The target was a YlxR domain-containing protein from the Terrabacteria group, possibly a single domain of it. The binder, a 117-residue nanobody, sat on a site formed by helices, a strand and adjoining loops. All structures and effects described here are unverified computational predictions, not measurements.

Target: MKKVPLRMCVVTRNREEKRNLLRIVKTPTGEIQVDTTGKLNGKGAYITKSKEVLEIAKKNKALDRALELEIPESIYEEIEKYI

Starting nanobody: QVQLQESGGGLVQPGGSLRLSCAASGSPISDNAVGWYRQAPGKQREPVAISLTESLASYAEPVKGRFTISRDNAQNKVYLQMNSLKPEDTAVYYCWLDDYKLRKESWGQGTQVTVSS

The predicted pose of the binder on its target:
Amino acid sequence: MKKVPLRMCVVTRNREEKRNLLRIVKTPTGEIQVDTTGKLNGKGAYITKSKEVLEIAKKNKALDRALELEIPESIYEEIEKYI
Amino acid sequence: QVQLQESGGGLVQPGGSLRLSCAASGSPISDNAVGWYRQAPGKQREPVAISLTESLASYAEPVKGRFTISRDNAQNKVYLQMNSLKPEDTAVYYCWLDDYKLRKESWGQGTQVTVSS
């Protein structure tokens, strides 16, 4: 098996292969974006590509805590497109 | 205030089993994440098993297939069944609760698990 970088999901607290995770980025200008490329600059947080994990993230504000700002609803709607 | 009380730790031989219990008070576990972390000497506290909902749990890779987390929402307790124990499982095990409404984590005092011949 090829080595794949591992990252921690902010909800499950597990390290997973990066391909199973979606990166959410706070850009240097303070914008929040879903990063499907892995190339956007900024502070990133990772979440498992799962509807169940996303629903937990909305309740416990795991992304807001990780990125230190409020996550807009539009970002959760965008995340759903990749699950 | 949320209080967590662990029990069930002890000394066990390699290959043995233990069941940890955690009694929670001050918040219902039914609507929250609950689970277990551990801290071995000289290491940072690390997640072991987390019950995110009644039907979804997350396990650290070294314990998959050997440890099982479960809940009893009626008694407000969480359990960790630890099978096929290895010396590297030796650590203080902490019960953990993340209160979703309060956005606040709570920790128990810890229970020692020692796996040695």
């Amino acid at each position: 098996m090829k080595k794949v970088p591992l990252r921690m999901c902010v909800v499950t607290r597990n390290r997973e292969e990066k391909r199973n995770l979606l990166r959410i980025v706070k850009t240097p200008t303070g914008e929040i974006q879903v990063d499907t490329t892995g190339k956007l600059n900024g502070k990133g947080a990772y979440i498992t590509k799962s509807k169940e994990v996303l629903e937990i993230a909305k309740k416990n504000k795991a992304l807001d805590r990780a990125l230190e700002l409020e996550i807009p609803e539009s970002i959760y709607e965008e995340i759903e497109k990749y699950i | 205030q949320v209080q967590l009380q662990e029990s069930g730790g002890g000394l066990v031989q390699p290959g043995g089993s233990l069941r940890l219990s955690c009694a929670a008070s001050g918040s219902p576990i039914s609507d929250n994440a609950v689970g277990w972390y551990r801290q071995a000497p000289g290491k940072q506290r690390e997640p072991v098993a987390i019950s995110l909902t009644e039907s979804l749990a997350s396990y650290a890779e070294p314990v998959k297939g050997r440890f099982t987390i479960s809940r009893d929402n009626a008694q407000n307790k969480v359990y960790l069944q630890m099978n096929s124990l290895k010396p590297e499982d030796t650590a203080v095990y902490y019960c953990w609760l993340d209160d979703y409404k309060l956005r606040k984590e709570s920790w128990g005092q810890g229970t020692q698990v020692t796996v040695s011949s």

Numbering is sequential along each chain, not by an antibody scheme. The site included target V11, T12, R13 and N14, and a largely helical stretch from E52 to R65. Substitutions were always in the binder, and each mutant was compared with its parent, the best design up to that point.

The first mutant combined L56S and S58T in CDR2. L56 had grazed target E52 and I56, and S58 had hydrogen-bonded to the target's T12 backbone and N14. Predicted affinity fell sharply, and no reliable pose emerged. Lost hydrophobic surface or crowding by threonine's extra methyl could have been responsible.

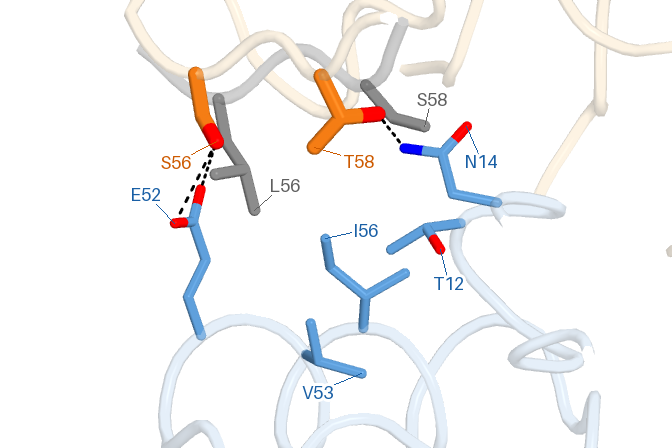
S58T and L56S near target T12, N14, E52, V53 and I56, with old side chains gray, new ones orange and target residues blue. Each close-up shows one of several predicted models, with close polar atoms joined by dashes; the description keeps to bonds found in a majority of the models.

L56F was paired with Y100W in CDR3, where tyrosine had rested against target I56 and N60. The pair was likely beneficial for binding and became the parent. F56 packed against target T12, E52, V53 and I56, while W100 added target K59 to the tyrosine's contacts. The larger rings probably covered the helix more fully, although their contributions were not separated.

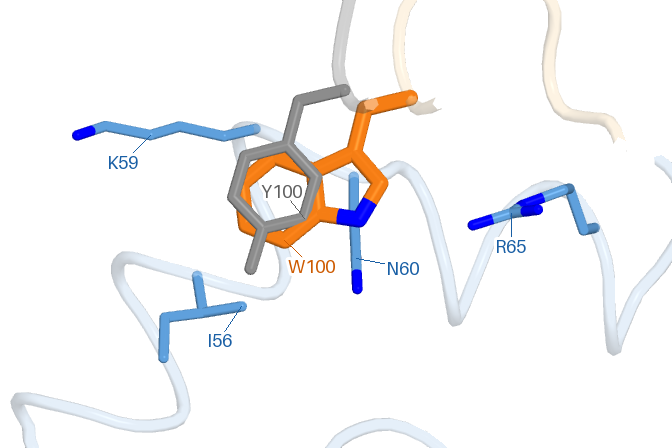
Y100W with target I56, K59, N60 and R65.

S58K and W96R replaced the serine bonded to the target's T12 backbone and a CDR3 tryptophan lying against target R13. Predicted binding was greatly weakened, with no dependable pose. Both added positive charge near R13, which may have repelled them.

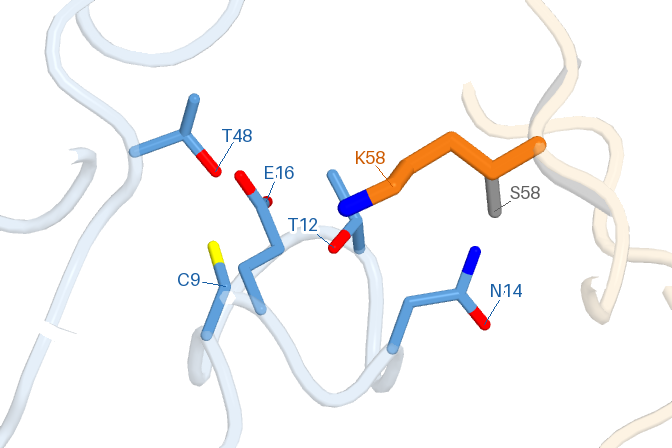
S58K overlaid on the parent's pose, with target C9, T12, N14, E16 and T48.

L52S and F56W altered two CDR2 residues that together covered target V11, T12, E52, V53 and I56. This sequence was predicted to bind far more loosely and could not be placed with confidence. Serine presumably left hydrophobic surface uncovered, and tryptophan may have been too bulky.

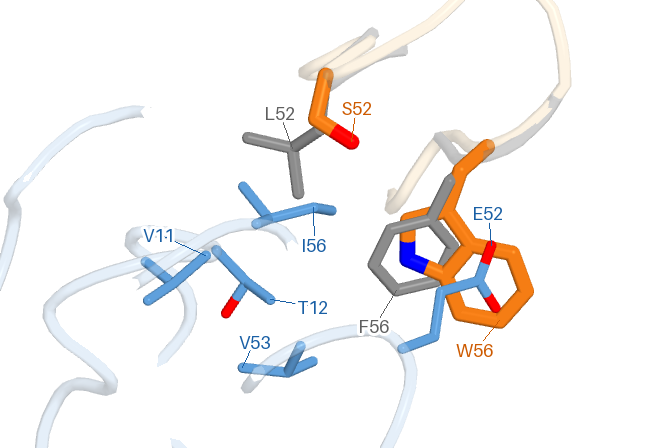
F56W and L52S overlaid on the parent's pose, with target V11, T12, E52, V53 and I56.

In CDR3, D98E lengthened the acid that formed a salt bridge with target R65, and W100T removed the ring lying on target I56, K59 and N60. Computed affinity dropped steeply, and the pose became uncertain. Threonine could hardly span the same surface, and glutamate may have misplaced the charge.

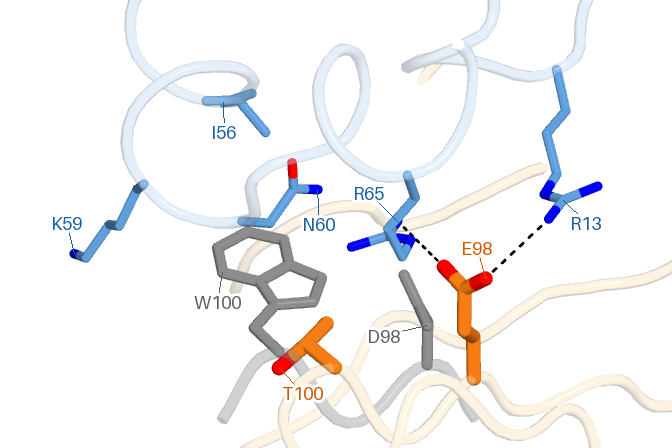
W100T and D98E with target R13, I56, K59, N60 and R65.

L52D was tested with R103I. L52 had packed against target V11, T12 and I56, while R103 in CDR3 had contacted target K61 and R65 and formed a salt bridge with E70. The pair was likely very detrimental, giving no trustworthy pose. A carboxylate on a hydrophobic patch was a plausible cause, as was loss of the arginine contacts.

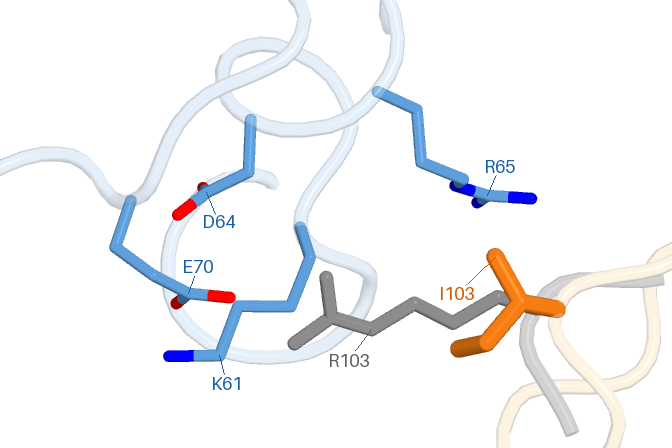
R103I overlaid on the parent's pose, with target K61, D64, R65 and E70.

L52I and T53V changed the same leucine and its neighbor, both in contact with target I56. Modelled binding was much weaker, and no convincing pose was found. Since both substitutions roughly preserved size, leucine's shape or threonine's hydroxyl may have mattered.

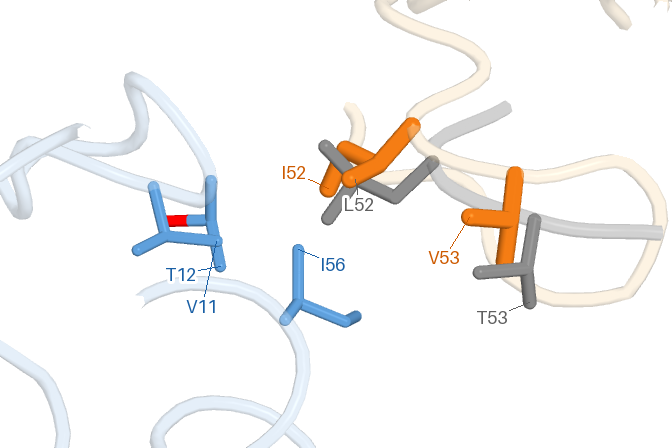
L52I and T53V with target V11, T12 and I56.

W96M and E105W replaced two CDR3 partners of target R13, one packing against it and the other forming a salt bridge. The sequence was predicted to bind about as tightly as the parent, which was retained. M96 made no persistent contact, and W105 only brushed target R65. Both original interactions thus appeared dispensable, perhaps because binder Y37, P47 and I50 also engaged R13.

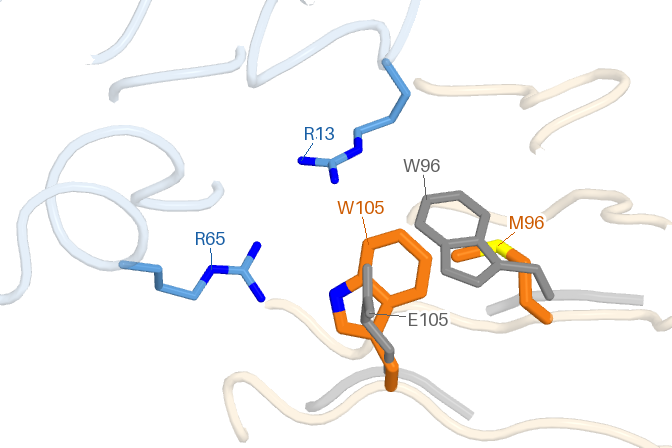
E105W and W96M with target R13 and R65.

I50Y enlarged a CDR2 residue resting on target R13, and S58A removed the hydroxyl beside the target's T12 backbone. Predicted affinity went far down, without a well-defined pose. Crowding of R13, loss of the hydrogen bond, or both could have accounted for this.

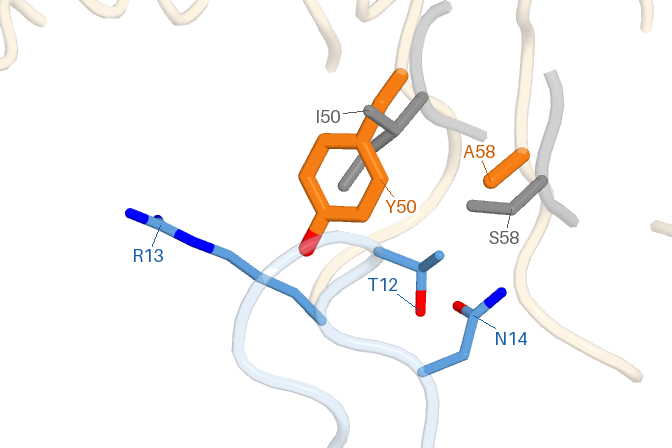
I50Y and S58A with target T12, R13 and N14.

T53S and S55V affected CDR2 residues that had packed against target I56 and skimmed target E52, respectively. They were likely detrimental relative to the parent. Neither new residue kept a steady target contact, suggesting that threonine's methyl group had supplied useful packing, though valine may also have disturbed the loop.

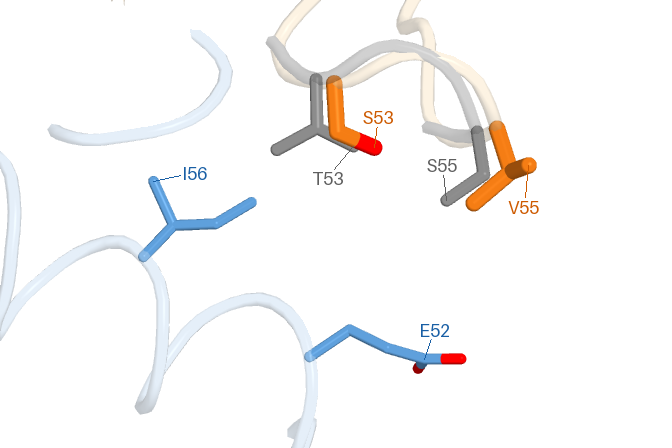
T53S and S55V with target E52 and I56.

F56Y added a hydroxyl to the ring on target T12, E52, V53 and I56, while D98N neutralized the partner of target R65. Predicted binding deteriorated greatly, leaving no reliable pose. Asparagine could not form the salt bridge, and the hydroxyl may have fitted poorly.

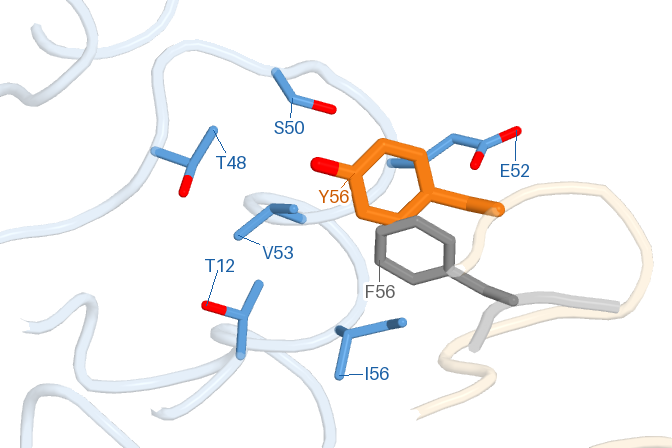
F56Y with target T12, T48, S50, E52, V53 and I56.

S58P and R103S replaced the serine bonded to the target's T12 backbone and the arginine reaching target K61, R65 and E70. This sequence was predicted to bind more loosely. P58 packed against T12 without the hydrogen bond, S103 only grazed R65, and binder I50 lost contact with target R13. These losses together probably explained the decline.

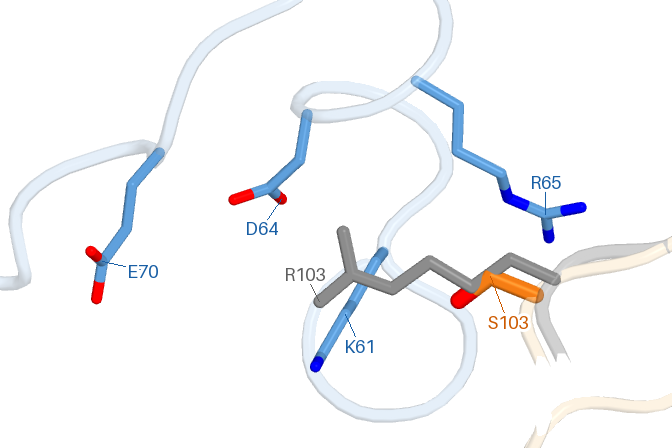
R103S with target K61, D64, R65 and E70.

A33S changed a CDR1 residue with no steady target contact, and S55T changed one that had only skimmed target E52. Predicted affinity rose, and this mutant became the parent. Neither new residue touched the target consistently, so contacts did not explain the gain.

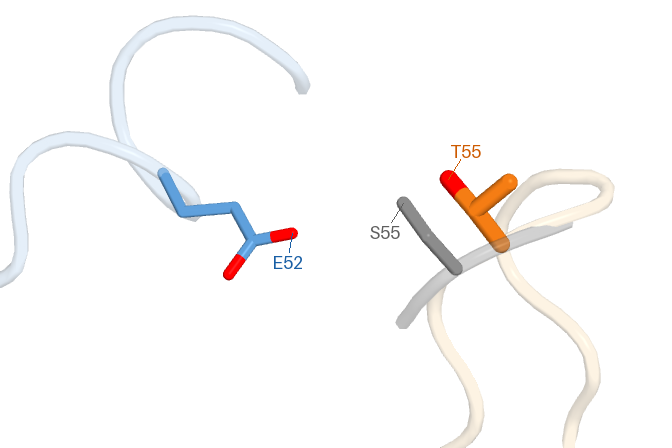
S55T with target E52.

F56R and E105R put arginines in place of the ring on target E52, V53 and I56 and the acid paired with target R13. They were likely highly detrimental, and the pose was unresolved. Because E105 had been replaced earlier without evident cost, repulsion from R13 or lost aromatic packing seemed likelier causes than the missing salt bridge.

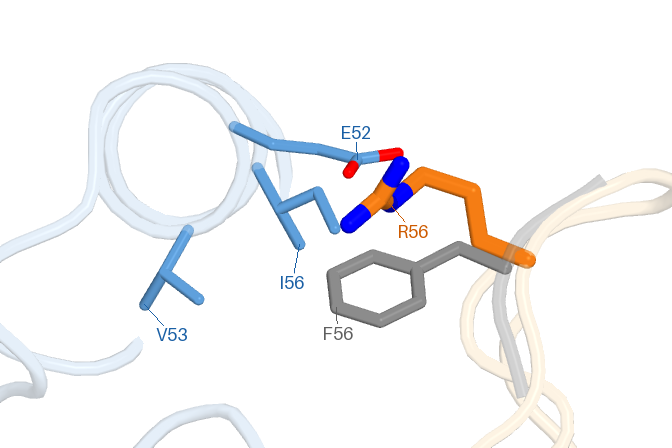
F56R overlaid on the parent's pose, with target E52, V53 and I56.

S30K and V34I altered two CDR1 residues lacking steady target contacts. Predicted binding improved, and both were carried forward. Neither new side chain engaged the target persistently, leaving the cause unclear, although an indirect effect on loop shape was possible.

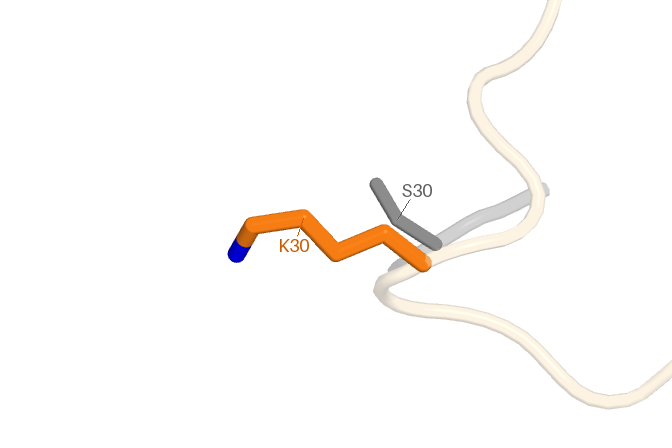
S30K, with no target residue close enough to be drawn.

L52S, at the leucine packing against target T12 and I56, was combined with D99Y, at a CDR3 position without steady contact. The sequence was predicted to bind much more loosely, with no credible pose. Every mutant lacking L52 had fared similarly, which pointed to the leucine, although it was never replaced alone.

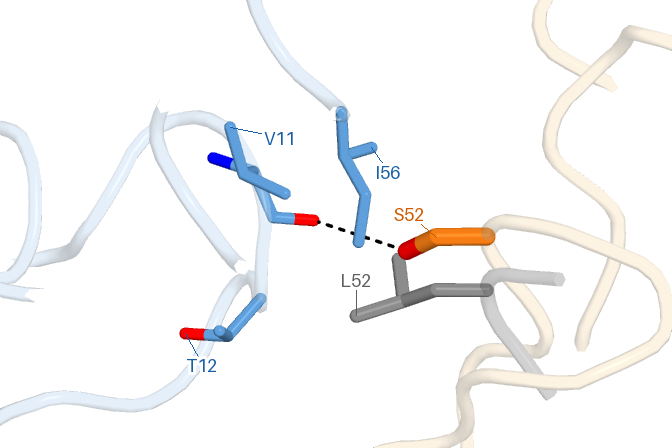
L52S with target V11, T12 and I56.

The best design overall carried S30K, A33S, V34I, S55T, L56F and Y100W. It was predicted to bind far better than the starting nanobody, with a confidently modelled interface.

Final nanobody: QVQLQESGGGLVQPGGSLRLSCAASGSPIKDNSIGWYRQAPGKQREPVAISLTETFASYAEPVKGRFTISRDNAQNKVYLQMNSLKPEDTAVYYCWLDDWKLRKESWGQGTQVTVSS

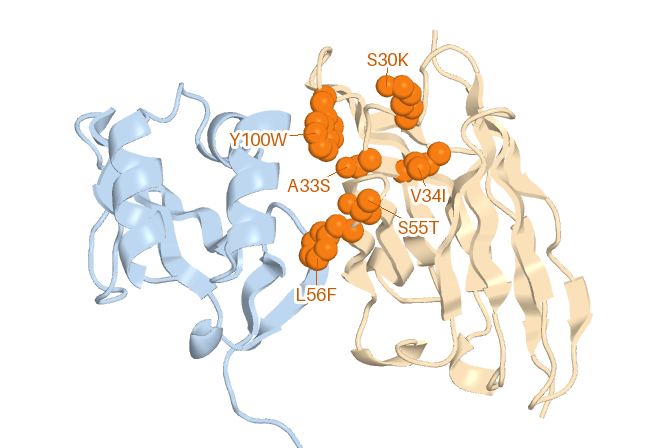
The final complex, with the target pale blue, the binder pale orange and side chains differing from the start shown as orange spheres.

With the caveat that substitutions were always tested in pairs, the predictions favored close packing around target I56, using leucine at binder position 52, threonine at 53, phenylalanine at 56 and tryptophan at 100. They also favored a small hydrogen-bonding serine at 58 against the target's T12 backbone, aspartate at 98 opposite target R65, and a long arginine at 103 along target K61 and R65. Binder Y37, P47 and I50 held target R13, and the Y59 backbone bonded to target N14, while W96 and E105 appeared more replaceable. The predictions disfavored mutants that replaced L52, even with isoleucine, put polar or larger residues in place of F56, altered S58 or D98, or added positive charge near target R13.